# Side-chain replacements at a nanobody interface with a YokE-like PH domain

The site on this Lachnospiraceae YokE-like PH domain-containing protein posed a mixed chemical problem: a binder had to cover hydrophobic helix residues, accommodate neighbouring charges and satisfy the hydrogen-bonding groups of an adjacent strand. All structures and binding changes described here were computed, and none was measured.

Target sequence: MLTYEKVFNLSTDKKRNLVNTALANGIGSTYLETFMSEAKSTSTINFPKLKAVITNNYYCYYGSFKKAICIVPIADIVNVYSSNMFFNKYDYEQKGIVVETREGTKLYTARVSRNYKKDDYNEALNILIKRCLFNEGNLIA

Starting nanobody: QVQLVESGGGLVQAGGSLRLSCAASGSIPGIIAEGWYRQAPGKQRELVAAILSSGEILYADSVKGRFTLSRDNAKNTVYLQMNSLKPEDTAVYYCNVRASTIYWGQGTQVTVSS

In silico complex, binder last:
Amino acid sequence: MLTYEKVFNLSTDKKRNLVNTALANGIGSTYLETFMSEAKSTSTINFPKLKAVITNNYYCYYGSFKKAICIVPIADIVNVYSSNMFFNKYDYEQKGIVVETREGTKLYTARVSRNYKKDDYNEALNILIKRCLFNEGNLIA
Amino acid sequence: QVQLVESGGGLVQAGGSLRLSCAASGSIPGIIAEGWYRQAPGKQRELVAAILSSGEILYADSVKGRFTLSRDNAKNTVYLQMNSLKPEDTAVYYCNVRASTIYWGQGTQVTVSS
Repeated sequence: MLTYEKVFNLSTDKKRNLVNTALANGIGSTYLETFMSEAKSTSTINFPKLKAVITNNYYCYYGSFKKAICIVPIADIVNVYSSNMFFNKYDYEQKGIVVETREGTKLYTARVSRNYKKDDYNEALNILIKRCLFNEGNLIA
Repeated sequence: QVQLVESGGGLVQAGGSLRLSCAASGSIPGIIAEGWYRQAPGKQRELVAAILSSGEILYADSVKGRFTLSRDNAKNTVYLQMNSLKPEDTAVYYCNVRASTIYWGQGTQVTVSS
């Protein structure tokens, strides 16, 4: 389960090595310091069941394909939608939040069962959609 | 290939009203959001109003209370009612529909004279 406190506890060399390995498997490790600073803010929203965190400027998620931590600037997100098509493969049993970046990369995040009924999935989806709508009007912010 | 057809733009005096319409030429499955953006000369394109699939409606702060976004599901058409228009509202207005593909209209000019 991805939580800010568990994943980003850098108190030992072992924990630092686990985090660094996960960041190397993912994307956006260059944003780690800024993300960690923002993640302490009360405006940060943790989604432990989705293995994701939304800060003012970042979307952080744990990659379901690899043990990977990915940090994405919200300003780079150009589209967001719910889908059961992951990596061009239909998944009858699961759904997730697809995030498209400015570079055209599709990121498959927040993977849950197709019948997942908790409000947090739709809450995260709606937050990202709203941020995406405002990004189209402001390409930097 | 689906196209968005915009109508209702034009020239109006300050304090006047216009109603923009956007109709899709065909069905778009899985719509996440639909609405309007605008772009004035020398400025970045900005969100004006959007309806999310949840039913929530968003407005830019600069248009709240003056503009109303609505949808006619039977006609598959989105409307932007623009009241109390100001010269600052002068821009090209673009219809936008978001699904797994993003659709844009060609734009309609709105000019508000003082």

Numbering ran sequentially along each chain, without an antibody scheme. Initially, binder CDR1 lay against target Y81, I129 and L133, CDR2 against target K130, and CDR3 along the target's V78–Y81 strand. The binder's framework met target L133, F134 and E136. Each mutant was compared with the parent, meaning the best design at that point.

## L58D and R98F

This mutant scored far below the parent. Binder L58 in CDR2 had rested against target K130, while R98 in CDR3 hydrogen-bonded to the target's V78 backbone and touched L133. No reliable pose emerged, leaving the contribution of each replacement unclear.

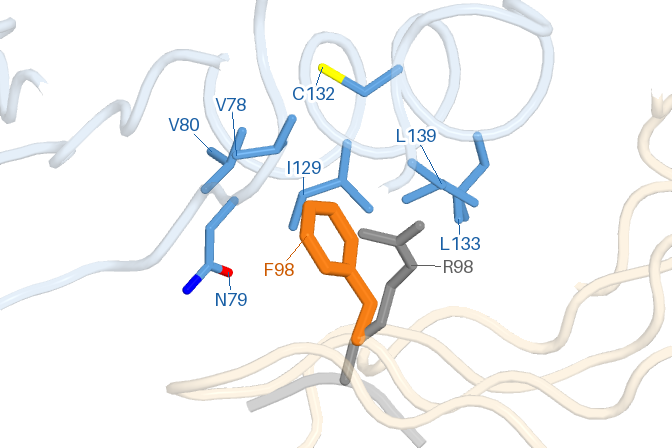
R98F is shown with the old side chain gray, the new one orange and target residues, including V78 and L133, blue. Each close-up shows one of several predicted models, with close polar atoms joined by dashes; some don't hold up in repeat predictions, and the text doesn't count them.

## R98Y and S100N

Predicted binding was much weaker with these CDR3 replacements. They removed the arginine that bonded to target V78 and the serine beside target Y81, but the mutant's own contacts could not be modelled confidently.

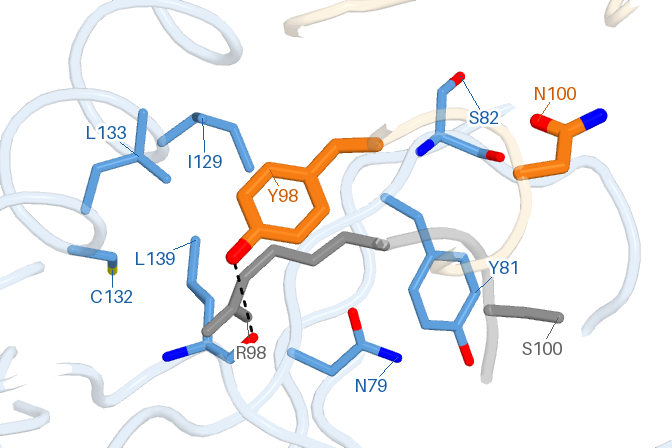
R98Y and S100N are shown near target N79, Y81 and L133.

## L58V and S100E

The mutant scored above the parent, and both replacements were carried forward. The smaller V58 preserved contact with target K130. E100 stayed against target Y81, adding a backbone hydrogen bond to N79 and a salt bridge to K106, while binder E56 gained packing against target K130. The new charge pair plausibly helped, although neither replacement was tested alone.

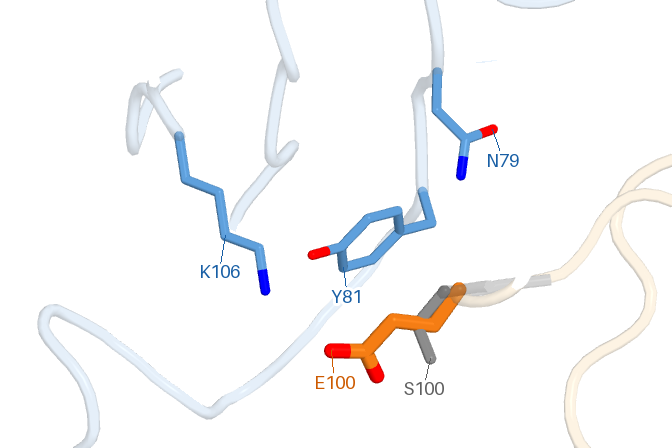
S100E is shown with target N79, Y81 and K106.

## A50D and A99L

This pair was predicted to bind far more weakly. Binder A50 in CDR2 had touched target L133, and the A99 backbone had bonded to target N79. With no dependable pose, a carboxylate beside leucine and crowding at the strand remained only possible explanations.

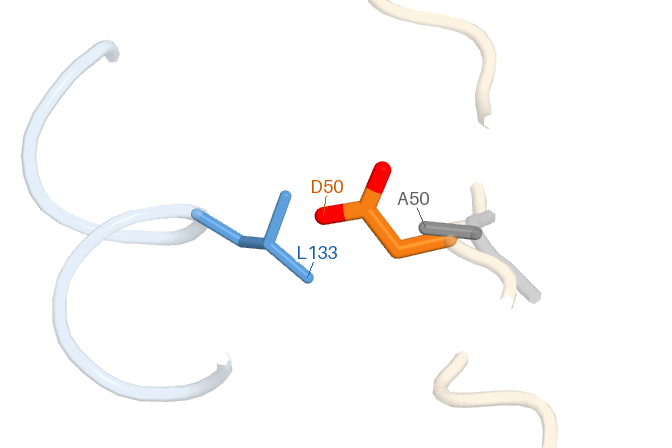
A50D is overlaid on the parent's pose beside target L133.

## A33R and S54N

These replacements put the mutant far below the parent. In CDR1, R33 kept alanine's contact with target L133 and added a hydrogen bond to N79 and a salt bridge to E136. In CDR2, N54 only grazed target N126, to which serine had hydrogen-bonded. Binder R98, A99 and E100 lost their hydrogen bonds to the target strand, suggesting that the long arginine gained its contacts at CDR3's expense.

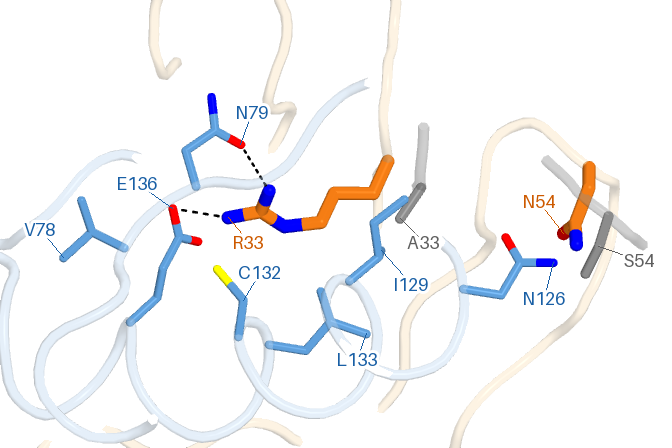
A33R and S54N are shown with target N79, N126, L133 and E136.

## A50D and V58A

Much weaker binding was predicted for this combination. It introduced charge where binder A50 had met target L133 and shortened the side chain beside target K130. As with the earlier A50D mutant, the pose was uncertain, consistent with aspartate suiting this hydrophobic spot poorly.

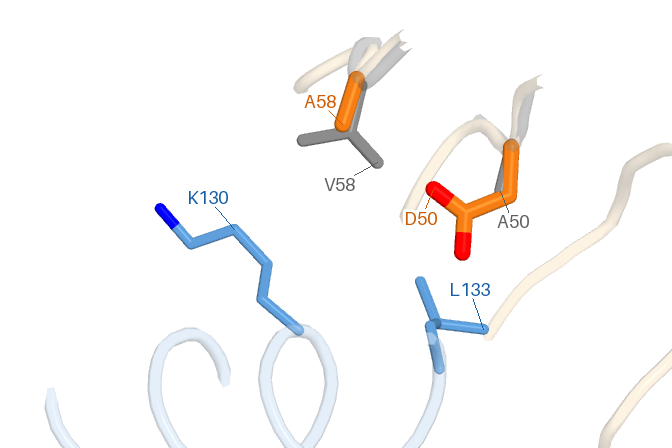
V58A and A50D are overlaid on the parent's pose near target K130 and L133.

## R98F and I102F

The doubly aromatic CDR3 mutant scored far below the parent. F98 traded arginine's hydrogen bond to target V78 and salt bridge to E136 for packing against N79, I129, C132 and L133. F102 merely brushed target V78 and C132, whereas isoleucine had rested on N79. Binder I32, A99 and E100 also lost strand contacts, so the two rings together may have been too bulky.

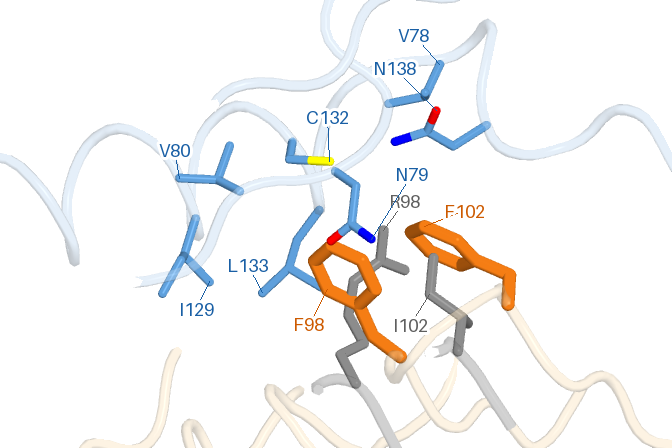
R98F and I102F are shown among target V78, N79, I129, C132 and L133.

## I32L and A33L

With two leucines in CDR1, predicted binding weakened sharply. Binder residue 32 moved from target Y81 and I129 to L125, while residue 33 reached I129 as well as L133. Binder S53 gained a hydrogen bond to target N126, but Y37 lost its bond to target L133 and E100 its salt bridge. The altered shape may have unseated these more distant contacts.

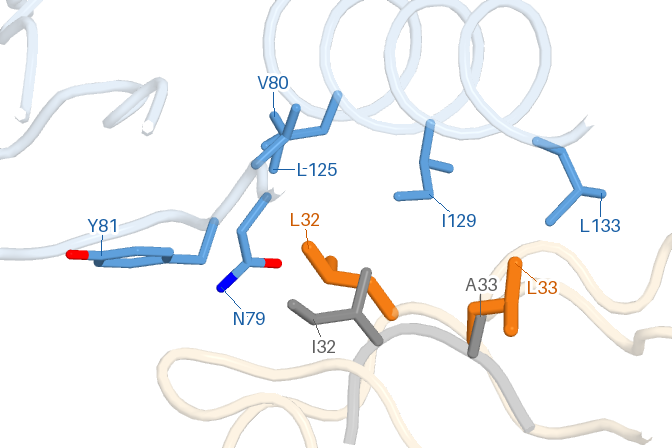
I32L and A33L are shown with target Y81, L125, I129 and L133.

## I32L and R98S

This mutant fell far below the parent. It reshaped the side chain against target Y81 and I129 and removed the arginine linked to target V78 and E136. The modelled complex was too uncertain to show which mattered more.

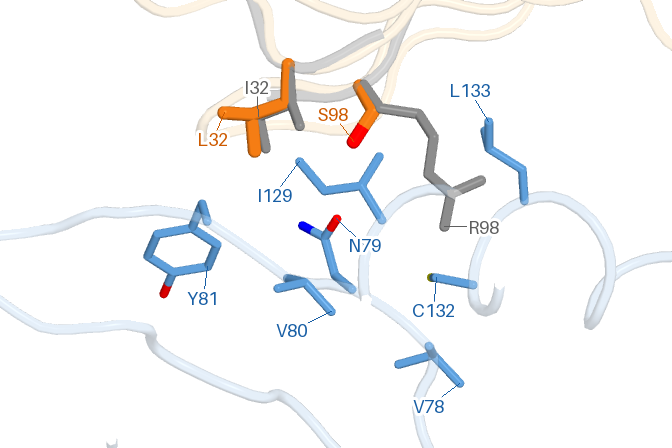
I32L and R98S are overlaid on the parent's pose near target V78, Y81 and I129.

## Y59D and R98G

The pair was predicted to bind much more weakly. Binder residue 59 in CDR2 only skimmed target F134 before and after. G98 made no stable contact in place of arginine's bonds to target V78 and E136, making it the likelier cause, though it was not isolated.

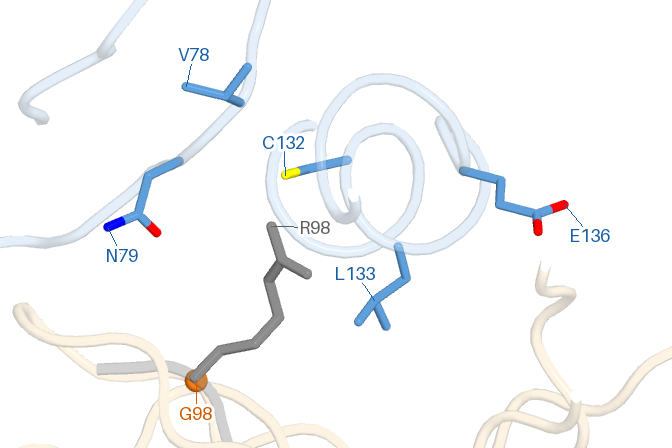
R98G is shown with target V78, L133 and E136.

## R98M and I102N

The resulting mutant scored below the parent. M98 lay against target N79 and C132 but could not reproduce arginine's polar bonds. N102 left target N79 for marginal contact with V78 and N138. Methionine's packing apparently did not offset these losses.

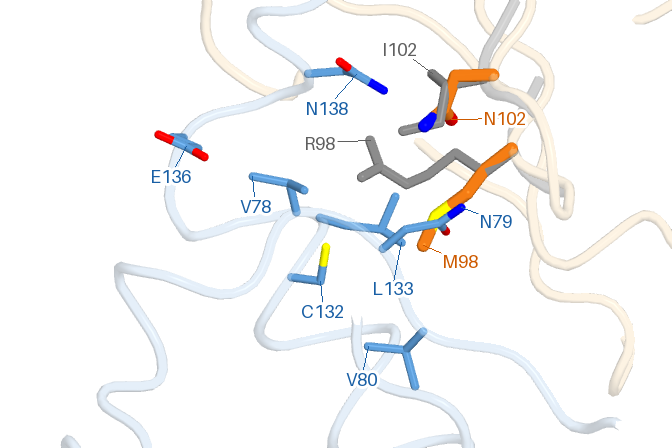
R98M and I102N are shown near target V78, N79, C132 and N138.

## L52W and E56Y

These CDR2 replacements scored about level with the parent and were not retained. The pose shifted: whereas leucine had touched target I129 and K130, W52 met N79, V80, I129 and L133 and hydrogen-bonded to the V80 backbone. Y56 exchanged the salt bridge to target K130 for packing against N126 and I129, and binder K64 approached the like-charged target K130. Gains and losses seemed to cancel.

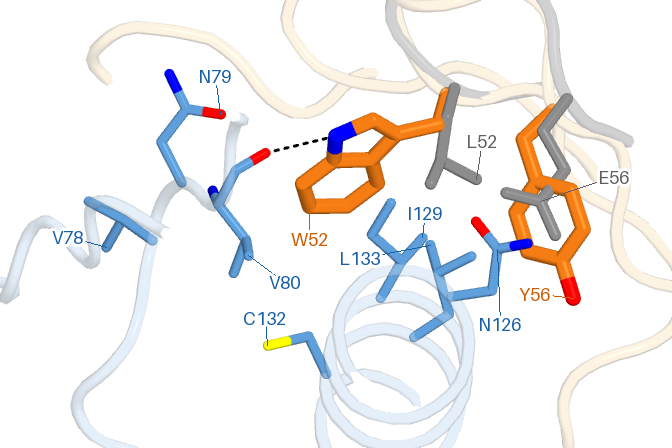
L52W and E56Y are shown near target V80, N126 and I129, with the parent overlaid on the new pose.

## L52Q and R98K

Weaker binding was predicted for this mutant. Q52 kept leucine's contacts, reached target L133 and bonded to the K130 backbone. K98 touched target L133 but lost arginine's bonds to V78 and E136, and binder E100 lost its bonds to target N79 and K106. Positive charge alone thus appeared insufficient to mimic arginine.

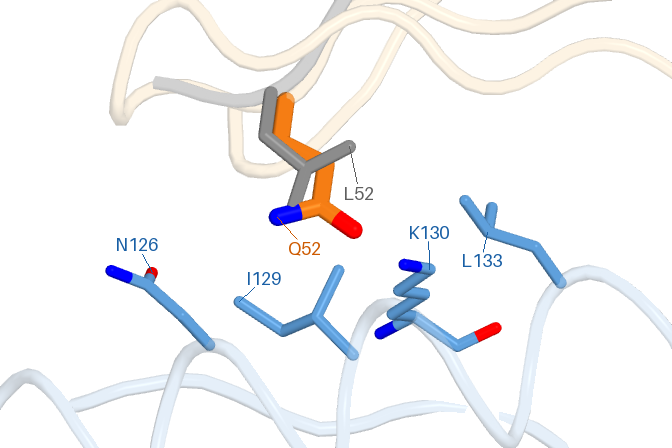
L52Q is shown with target I129, K130 and L133.

## A33D and L52E

The acidic pair scored far below the parent. Binder A33 and L52 had covered target L133, I129 and K130. No trustworthy pose was obtained, but the cost of burying carboxylates against this largely nonpolar surface could have outweighed any attraction to the lysine.

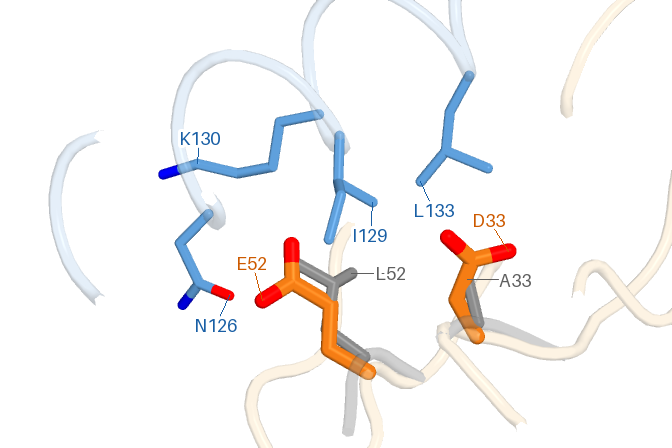
L52E and A33D are overlaid on the parent's pose near target I129, K130 and L133.

## G30S and I32T

This CDR1 mutant was predicted to bind more tightly and became the parent. Binder residue 30 made no stable contact in either form, and T32 touched target Y81 and I129 as isoleucine had. Binder L52 gained contact with target L133 and E56 a hydrogen bond to target N126, while E100 lost its salt bridge. Contacts at the replaced positions did not explain the gain.

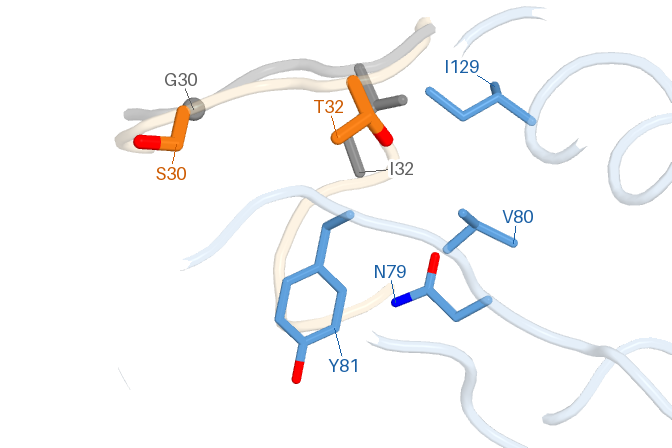
I32T and G30S are shown with target Y81 and I129.

## L52S and I102F

Against the new parent, predicted binding was far weaker. Serine removed most of a side chain that had covered target I129, K130 and L133, while phenylalanine added bulk beside target N79. Either could have contributed, and the pose was unresolved.

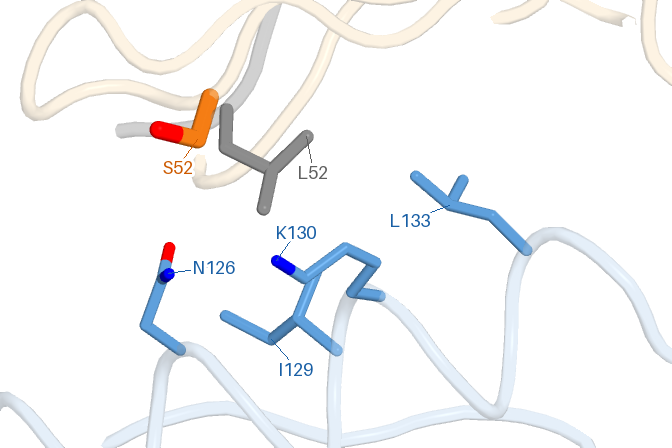
L52S is overlaid on the parent's pose beside target I129, K130 and L133.

## R98F and I102V

This mutant scored above the parent, and both replacements were kept. F98 gave up arginine's hydrogen bond to target V78 but lay against I129 and N138 as well as L133. V102 preserved contact with target N79. Binder T32 left target Y81, bonded to the V80 backbone and reached L125, while binder A33 moved from target L133 to I129.

R98F had scored far lower alongside L58D or I102F. The smaller valine may have left room for the ring, although the parent now also carried S30 and T32, so the cause was not isolated.

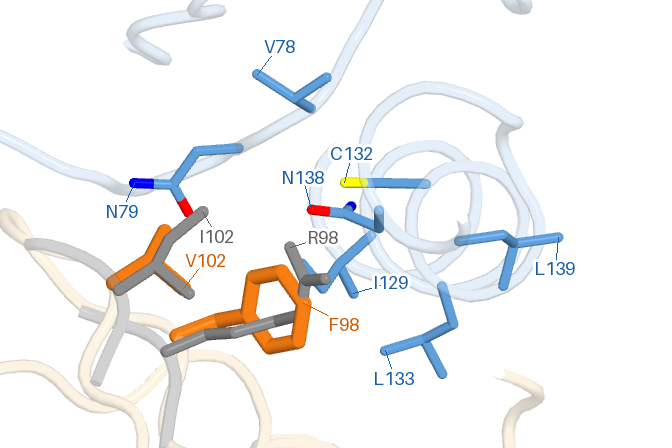
R98F and I102V are shown among target N79, I129, L133 and N138.

## F98T and E100W

The mutant was predicted to bind much more weakly. T98 lost the ring's contacts with target I129, L133 and N138 and scarcely reached N79 and V80. W100 stayed on target Y81, added Y90 and bonded to the S82 backbone instead of S83. Binder T32 and A33 also lost helix contacts, suggesting that extra packing near the strand could not compensate for uncovering the helix.

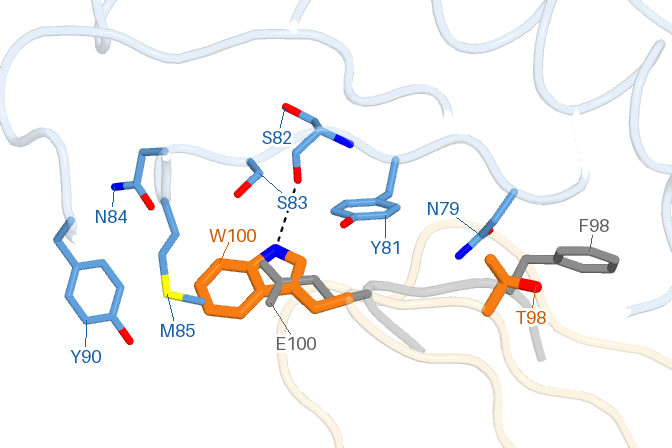
E100W and F98T are shown with target N79, Y81, S82 and Y90.

## The resulting design and the site's preferences

The best design carried G30S, I32T, L58V, R98F, S100E and I102V. It scored far above the starting nanobody, and its interface was modelled with confidence.

Final sequence: QVQLVESGGGLVQAGGSLRLSCAASGSIPSITAEGWYRQAPGKQRELVAAILSSGEIVYADSVKGRFTLSRDNAKNTVYLQMNSLKPEDTAVYYCNVFAETVYWGQGTQVTVSS

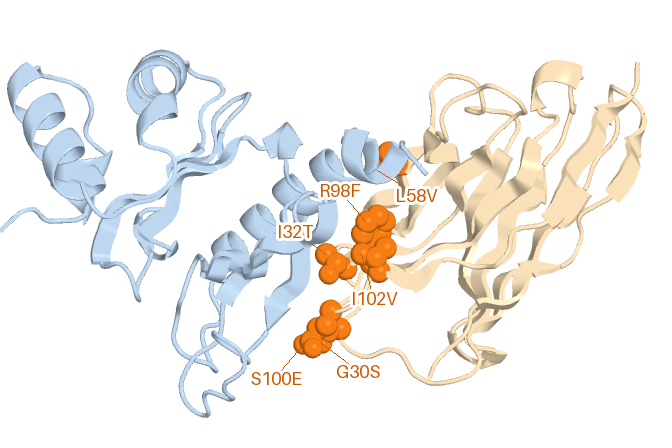
The final complex is shown with the target pale blue, the binder pale orange and side chains differing from the start as orange spheres.

The predictions favored nonpolar cover over target I129, K130, L133 and F134, supplied by small binder residues A33 and A50, aliphatic L47, L52 and V58, and aromatic F98. Polar contacts bordered this patch: binder S54 and E56 bonded to target N126, and E56 paired with target K130. Framework Y37, Q44 and R45 gathered around target L139.

Along the target strand, the favored binder residues were compact T32, A99 and V102, with E100 meeting target Y81 and S83. Binder position 98 appeared to need a large side chain, either arginine bonding to the strand or phenylalanine covering the helix, the latter favored only in a design containing T32 and V102.

Because replacements came in pairs, the features to avoid remained inferences. The predictions disfavored mutants with acids at binder positions 33, 50 or 52, leucine at 32, added bulk at 33, 99 or 102, or small residues at 52 or 98, even when some of them formed new contacts.